Designing a minibinder against a Heyndrickxia DNA polymerase beta domain protein

A methionine, with its flexible, sulfur-bearing side chain, sits on the helical face of the target that this minibinder is modelled to cover. Around it lie tyrosines, small hydrophobic residues and a scattering of charges. The target is the DNA polymerase beta domain protein region from Heyndrickxia, and the binder is a helical protein of 94 residues.

Target sequence: MRREIIAFLKEKIDPDFIILFGSYAKGYARPDSDVDIAFYKEGGMLTPYECFLYAQELADRLNKDVDLIDLNHASTVFQAQIFATGIVMDIKNENALNVKRMLAYCLYAKLNEERAEILKNIAESGAVYGR

Starting binder: DIEEFLEAADEFLELAEELEKRNKERKDDDDDDEDILDEISSFITEFKEAKALLEEAKDDDKELYQKGMRQLNDAALQLVELLDLEREEREANR

Here is the predicted structure of the unmutated complex.
Amino acid sequence: MRREIIAFLKEKIDPDFIILFGSYAKGYARPDSDVDIAFYKEGGMLTPYECFLYAQELADRLNKDVDLIDLNHASTVFQAQIFATGIVMDIKNENALNVKRMLAYCLYAKLNEERAEILKNIAESGAVYGR
Amino acid sequence: DIEEFLEAADEFLELAEELEKRNKERKDDDDDDEDILDEISSFITEFKEAKALLEEAKDDDKELYQKGMRQLNDAALQLVELLDLEREEREANR
């Protein structure tokens, strides 16, 4: 399965790195579980439609449902979760992997603290005039 | 780009130090929770060491450079996991 995913994505996209995430990465996938795959390509801009078509073609090859995520379009929270819980399947550009991962962790941590501070300020202000 | 990486690492370290300060100032009856503070303090030490390693390597030792970046990411993951556990505890108490 992993060798097939790498070969397909290398041929179609040639990404800087590939990450397996979700139930297959966590080790509790069932036979009918989706295969969750993320990739990153610097300067690459697959449309959501292109990602969808590649996901369907790969699904046909694997005989499994495939969810294919372009990290360039994933939210900060989603990126951090993918990096934190995923398995790196292939690395063409280790610098890209290390930079994107650190940025995702940093932005996630900042967002988490900003959210906590906002919720705290709302609770403390509690006033009818409050912000 | 190593400069972008180091800037993100610096910002992450500042956040971790702020979190450490906040946890040191918090007083409660449960001293067993000081393990979380020890983990944050250990992270800060480990992160600073890895950052120094990376700064030393950036000019001409490609393997040391990549080792430093990997160590910083491994340390950052530890803090992300701590933040997730703290958040889950807050949400469970709502």
């Amino acid at each position: 399965m992993r060798r097939e995913i790498i070969a397909f994505l290398k041929e179609k996209i040639d990404p800087d790195f590939i990450i397996l995430f979700g139930s297959y990465a966590k080790g509790y996938a069932r036979p009918d579980s989706d295969v969750d795959i993320a990739f990153y390509k610097e300067g690459g801009m697959l449309t959501p439609y292109e990602c969808f078509l590649y996901a369907q073609e790969l699904a046909d090859r694997l005989n499994k449902d495939v969810d294919l995520i372009d990290l360039n379009h994933a939210s900060t929270v989603f990126q951090a979760q993918i990096f934190a819980t995923g398995i790196v399947m292939d690395i063409k550009n280790e610098n890209a992997l290390n930079v994107k991962r650190m940025l995702a962790y940093c932005l996630y941590a900042k967002l988490n603290e900003e959210r906590a501070e906002i919720l705290k300020n709302i609770a403390e202000s509690g006033a009818v005039y409050g912000r | 780009d190593i400069e972008e990486f180091l800037e993100a690492a610096d910002e992450f370290l500042e956040l971790a130090e702020e979190l450490e300060k906040r946890n040191k100032e918090r007083k409660d009856d449960d001293d067993d929770d000081e393990d979380i503070l020890d983990e944050i303090s250990s992270f800060i030490t480990e992160f600073k060491e890895a950052k120094a390693l990376l700064e030393e390597a950036k000019d001409d030792d490609k393997e040391l450079y990549q080792k430093g970046m990997r160590q910083l990411n491994d340390a950052a993951l530890q803090l992300v996991e701590l933040l997730d556990l703290e958040r889950e505890e807050r949400e469970a108490n709502r």

The structures and the effect of every mutation are computed predictions, not measurements.

In the starting model, the binder's first helix lays Phe5, Phe12 and Leu15 along the target from Asn98 to Glu113, while its third helix runs beside Asn98, Arg101, Tyr105 and Tyr108. Phe47 reaches in from the second helix to meet that methionine, the target's Met102. Each trial makes one mutation in the current lead, the best design so far, which at first is the starting binder.

1. The binder bearing Asn73→Met is predicted to fall far short of the current lead. Asn73, on the third helix, hydrogen-bonds to the backbone of the target's Asn98 and Met102 and rests against Arg101. Methionine has no amide to make those bonds, a plausible cause of the drop, although the variant's placement is too uncertain to read new contacts from.

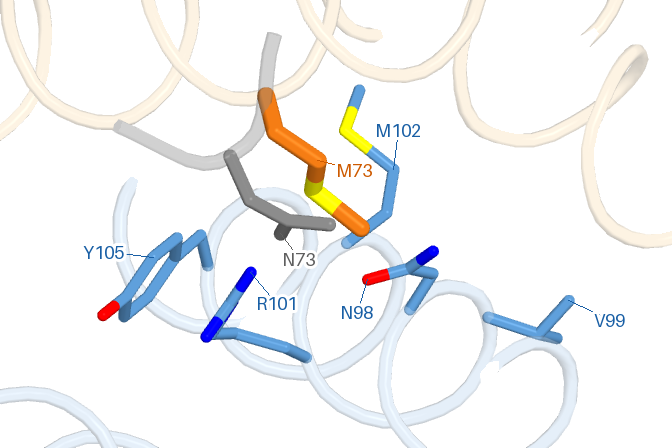
Asn73→Met near Asn98, Arg101 and Met102, with the old side chain gray, the new one orange and the target's residues blue. Only one of the repeated predictions is pictured each time, with dashes for its possible hydrogen bonds; some don't hold up in repeat predictions, and the text doesn't count them.

2. In this model, Leu77→Gln appears to leave the binder better at binding the target. Leu77, a turn further along the third helix, lies against the target's Ala84 and Tyr105. Glutamine keeps that packing and adds hydrogen bonds to Arg101, Tyr105 and the backbone of Ala84, probably satisfying polar groups that leucine could only cover. The binder's Ala8 and Ala9 also settle against the target's Leu103 and Met102. This variant becomes the current lead.

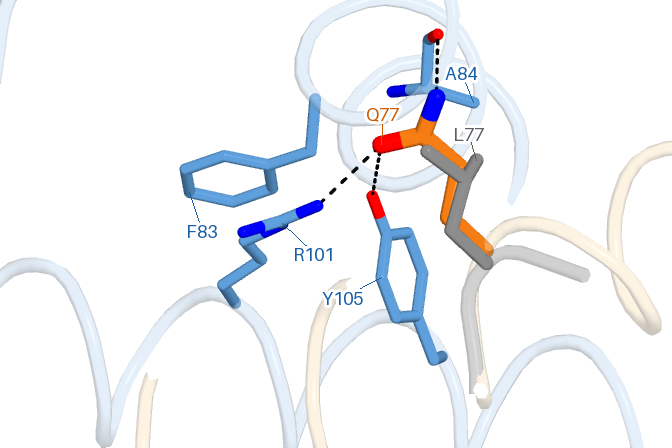
Leu77→Gln with the target's Phe83, Ala84, Arg101 and Tyr105.

3. Asn73→Leu brings a predicted loss in affinity. Leucine is close to asparagine in size and touches the target's Asn98, Arg101, Met102 and Tyr105, but it cannot hydrogen-bond to their backbone. The neighboring salt bridge from the binder's Asp74 to the target's Arg101 also goes. Nonpolar contact seems a poor exchange for the amide, and Asn73 stays.

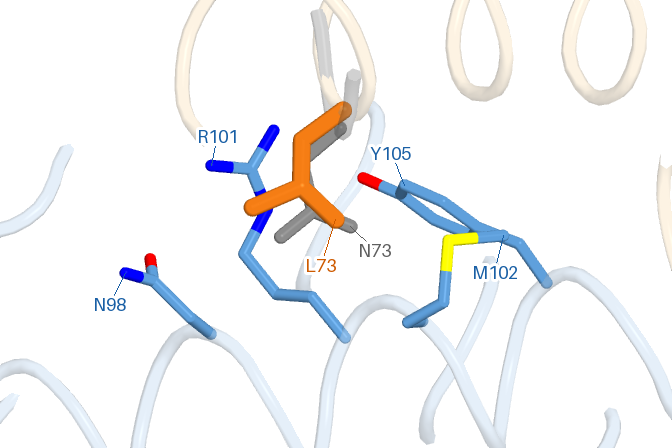
Asn73→Leu with the target's Asn98, Arg101, Met102 and Tyr105.

4. Incorporating Arg90→Glu is expected to leave affinity about where it is. Arg90, near the end of the third helix, only grazes the target's Leu119, and glutamate finds no lasting partner. That a charge reversal matters so little suggests a peripheral position. The current lead keeps its arginine.

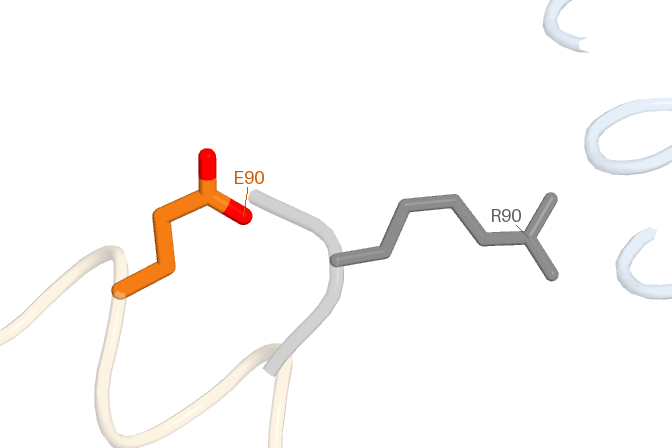
Arg90→Glu, with the old binder laid onto the new pose and no target residue close enough to draw.

5. The modelled affinity conferred by Leu19→Phe exceeds that of the current lead. Leu19, on the first helix, has no regular contact with the target, and phenylalanine only brushes the target's Glu113. The binder's Arg22 also comes to rest against the target's Ala116. The larger ring may steady this end of the helix, but such thin contacts do not fully explain the gain. Phe19 joins Gln77 in the current lead.

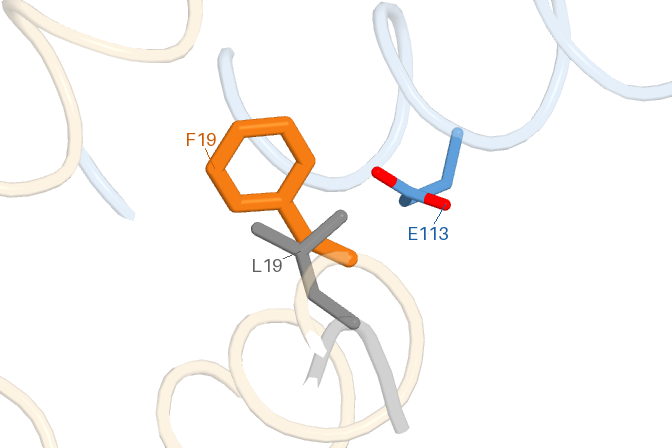
Leu19→Phe with the target's Glu113.

6. The binder bearing Glu86→Tyr is predicted to perform much like the current lead. Glu86, on the third helix, just skims the target's Asn112, and tyrosine forms no stable contact. The binder's Arg87 picks up Asn112, while its Arg22 and Leu83 lose the target's Ala116 and Tyr108, respectively. These shifts appear to amount to little, and the mutation is not kept.

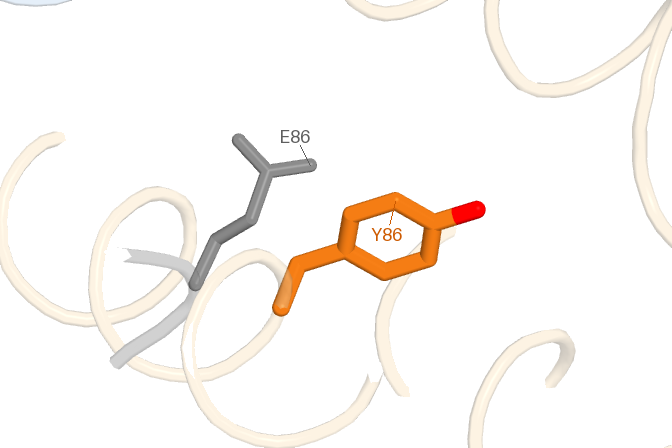
Glu86→Tyr, with the old binder laid onto the new pose and no target residue near enough to show.

7. In this model, Phe47→His appears to make the binder far worse at binding the target. Phe47 presses its ring against the target's Met102, a favorable pairing of an aromatic face with a sulfur-containing chain. Histidine is smaller and more polar, and it does not hold that contact. The likely cost is the loss of a hydrophobic cover for the methionine.

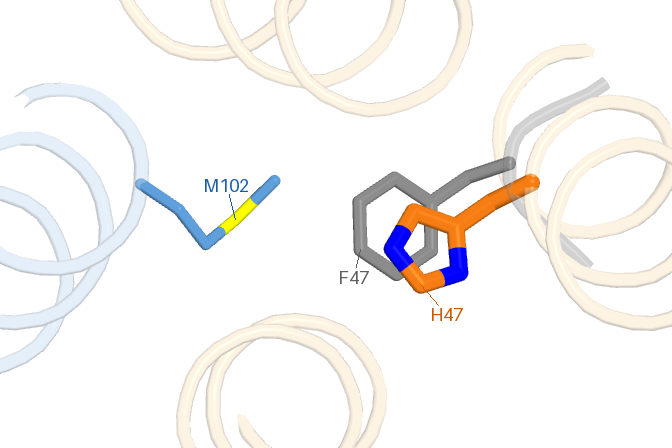
Phe47→His with the target's Met102.

8. Phe12→Leu shows a computed loss in affinity. From the first helix, Phe12 fills a patch formed by the target's Tyr105, Cys106 and Ala109. Leucine reaches these residues and Met102 only lightly, and the hydrogen bond from the binder's Gln77 to Tyr105 disappears. Being hydrophobic is apparently not enough here, as the patch seems to need the reach of the ring.

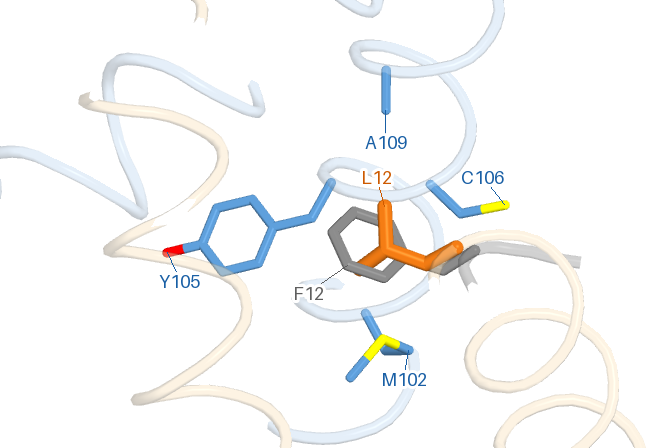
Phe12→Leu with the target's Met102, Tyr105, Cys106 and Ala109.

9. Incorporating Leu83→Ile is not expected to alter affinity appreciably. Leu83, on the third helix, sits against the target's Tyr108, Ala109 and Asn112, and isoleucine meets the same residues. This spot seems to accept either branching pattern in a nonpolar side chain of this size. The current lead retains leucine.

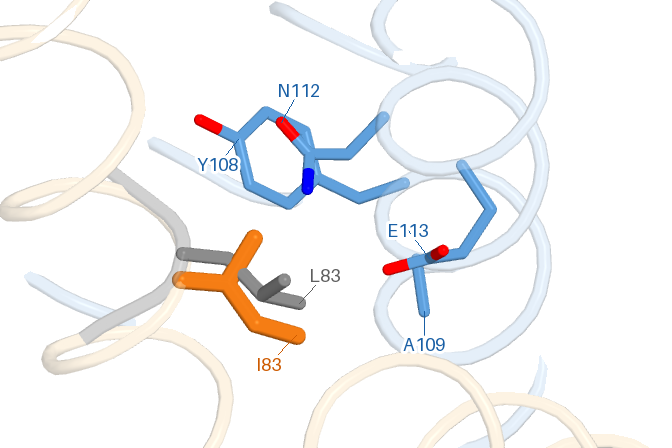
Leu83→Ile with the target's Tyr108, Ala109, Asn112 and Glu113.

10. The predicted affinity with Lys27→Ser roughly equals that of the current lead. This position is in the binder's loop after the first helix, where neither side chain engages the target. Removing the charge leaves the interface contacts as they were, and the mutation is not carried forward.

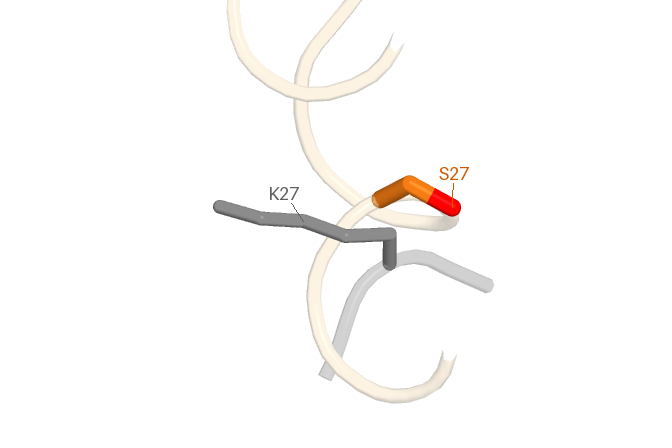
Lys27→Ser, with no target residue close enough to draw.

11. The binder bearing Glu86→Ala is predicted to underperform the current lead. Alanine gives up the faint touch on the target's Asn112, but so does tyrosine, which carries no clear penalty. Elsewhere, the binder's Gln77 loses its hydrogen bond to the target's Tyr105, and Leu83 parts from Asn112. The cost may be indirect, since the contacts at position 86 do not explain it.

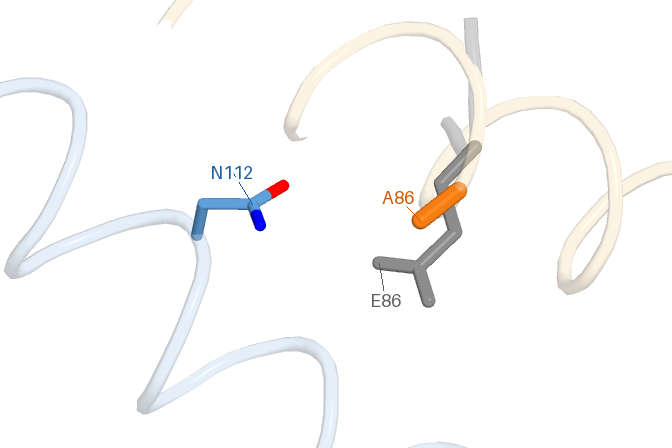
Glu86→Ala with the target's Asn112.

12. In this model, Phe47→Ser appears to leave the binder much worse at binding the target. Small, polar serine does not reach the target's Met102. The first helix shifts its contacts too, with the binder's Ala8 and Ala9 coming away from the target's Leu103 and Met102. Together with the histidine result, this suggests that position 47 needs hydrophobic bulk, perhaps also to support the neighboring helix.

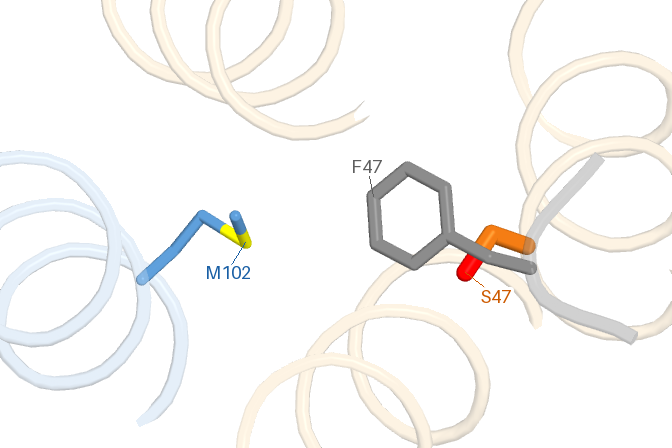
Phe47→Ser with the target's Met102.

13. Asn73→Phe gives a large predicted loss in affinity. The ring touches the target's Asn98, Arg101, Met102 and Tyr105 but forfeits the backbone hydrogen bonds. Further up the helix, the binder's Gln66 loses its hydrogen bond to Asn98, and Arg70 its salt bridge to the target's Glu94. Methionine, leucine and phenylalanine all lack the amide, which is the simplest reading of their shared result.

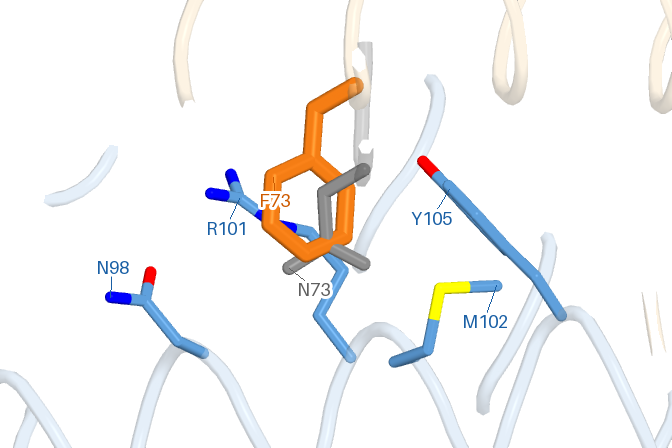
Asn73→Phe with the target's Asn98, Arg101, Met102 and Tyr105.

14. Incorporating Ala8→Pro is expected to reduce affinity sharply. Ala8 lies within the first helix, against the target's Leu103. Proline lacks the backbone NH that a helix relies on and tends to kink it, which could displace the binder's nearby Phe5 and Phe12. That remains an inference, because the model cannot place this variant reliably.

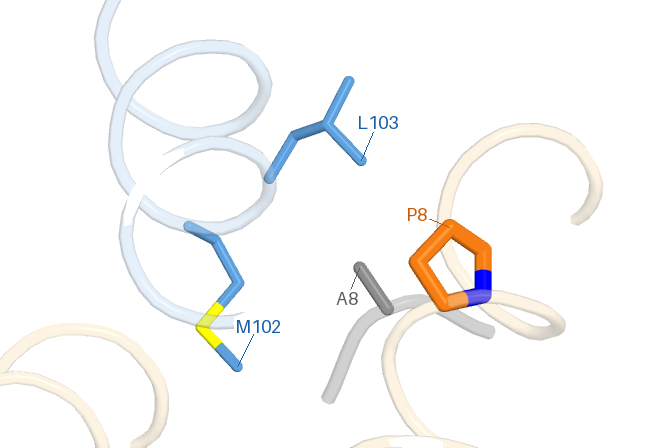
Ala8→Pro with the target's Met102 and Leu103.

15. The computed affinity with Glu11→Pro trails that of the current lead by a wide margin. Glu11 touches the target's Cys106 and forms a salt bridge with Lys110. Proline removes the charge and probably distorts the first helix, and no dependable binding arrangement emerges. The trial cannot separate those two effects.

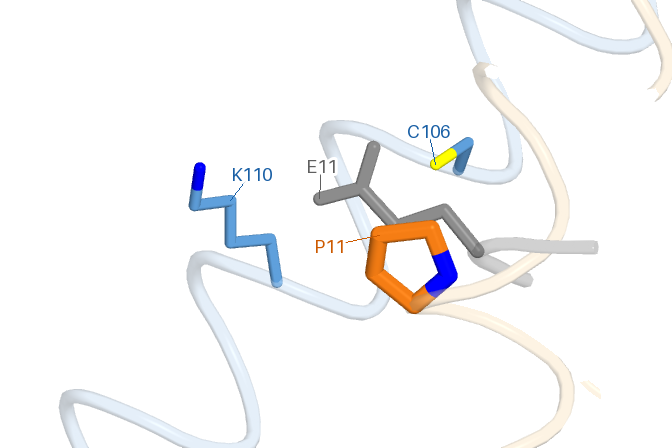
Glu11→Pro with the target's Cys106 and Lys110, the variant laid onto the earlier design's pose.

16. The binder bearing Arg22→Leu is predicted to do worse than the current lead. Arg22, late in the first helix, forms a salt bridge with the target's Glu113 and leans on Ala116. Shorter, uncharged leucine keeps neither contact. A long, positive side chain appears to suit this acidic edge of the site.

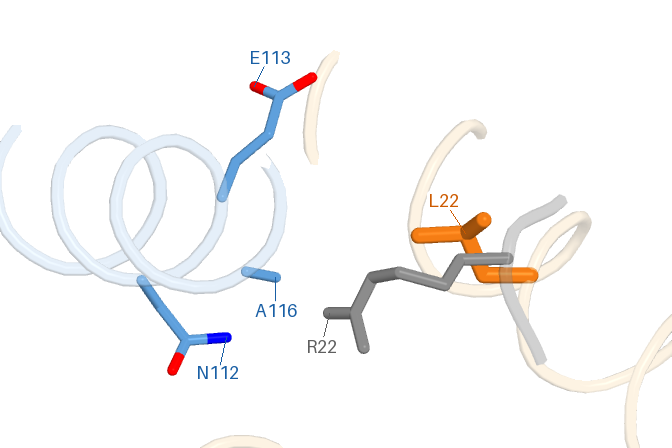
Arg22→Leu with the target's Asn112, Glu113 and Ala116.

17. In this model, Phe47→Tyr appears to weaken binding to the target. Tyrosine preserves the ring's contact with the target's Met102, and the loss is smaller than with histidine or serine. However, the binder's Ala76 no longer touches Met102. The added hydroxyl may crowd this nonpolar spot or lack a partner there, and Phe47 stays.

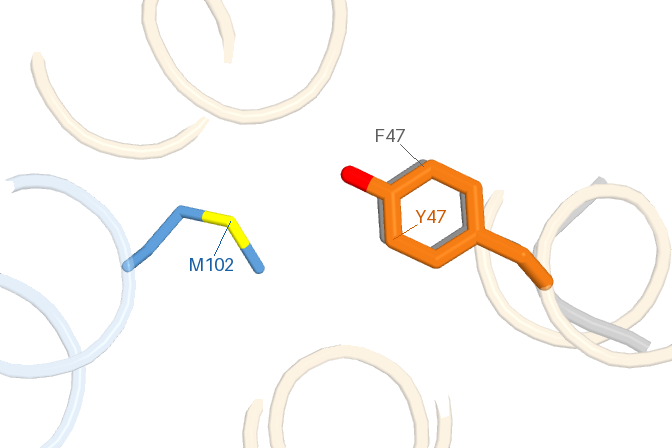
Phe47→Tyr with the target's Met102.

18. Glu18→Asp produces a large modelled loss in affinity. Glu18, on the first helix, sits near the target's Glu113, which has the same charge, and the shorter aspartate withdraws from it. That might seem helpful, yet the binder's Glu4, Ala8 and Ala9 lose their contacts with the target's Val99, Leu103 and Met102. Aspartate's weaker preference for helices could be responsible, but the local contacts do not account for the result.

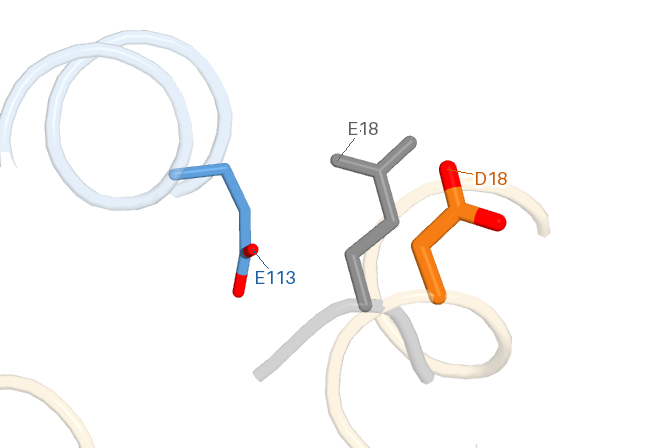
Glu18→Asp with the target's Glu113.

The best design overall carries Leu77→Gln and Leu19→Phe. It is predicted to bind far better than the starting binder, and its modelled interface is a confident one.

Final binder: DIEEFLEAADEFLELAEEFEKRNKERKDDDDDDEDILDEISSFITEFKEAKALLEEAKDDDKELYQKGMRQLNDAAQQLVELLDLEREEREANR

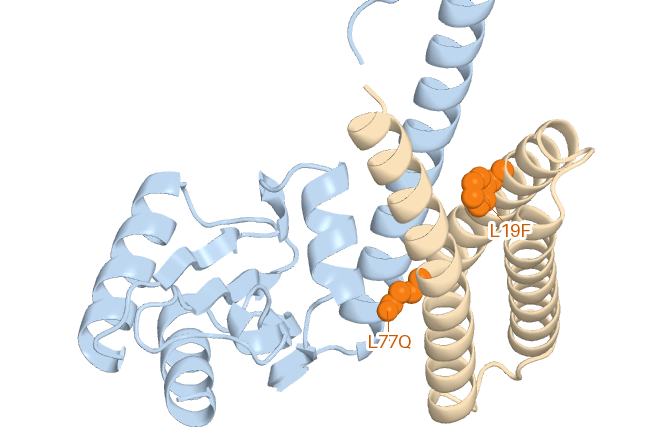
The final complex, with the target pale blue, the binder pale orange and the side chains that differ from the start shown as orange spheres.

For this target, the predictions favor a binder that combines aromatic packing with precisely placed amides. Phenylalanine is preferred at binder position 47, against the target's Met102, and at position 12, over Tyr105, Cys106 and Ala109. Asparagine at 73 bonds to the target's backbone, while glutamine at 77 links Ala84, Arg101 and Tyr105. Toward the edge, the models favor arginine at 22 facing the target's Glu113, phenylalanine at 19, and either leucine or isoleucine at 83. The substitutions tried at 27 and 90 make little difference.

The predictions argue against nonpolar replacements for the binder's Asn73, smaller or more polar side chains at 47, leucine at 12 and proline within the first helix. They also disfavor shortening Glu18 to aspartate or Glu86 to alanine, even though neither glutamate makes a substantial favorable contact with the target.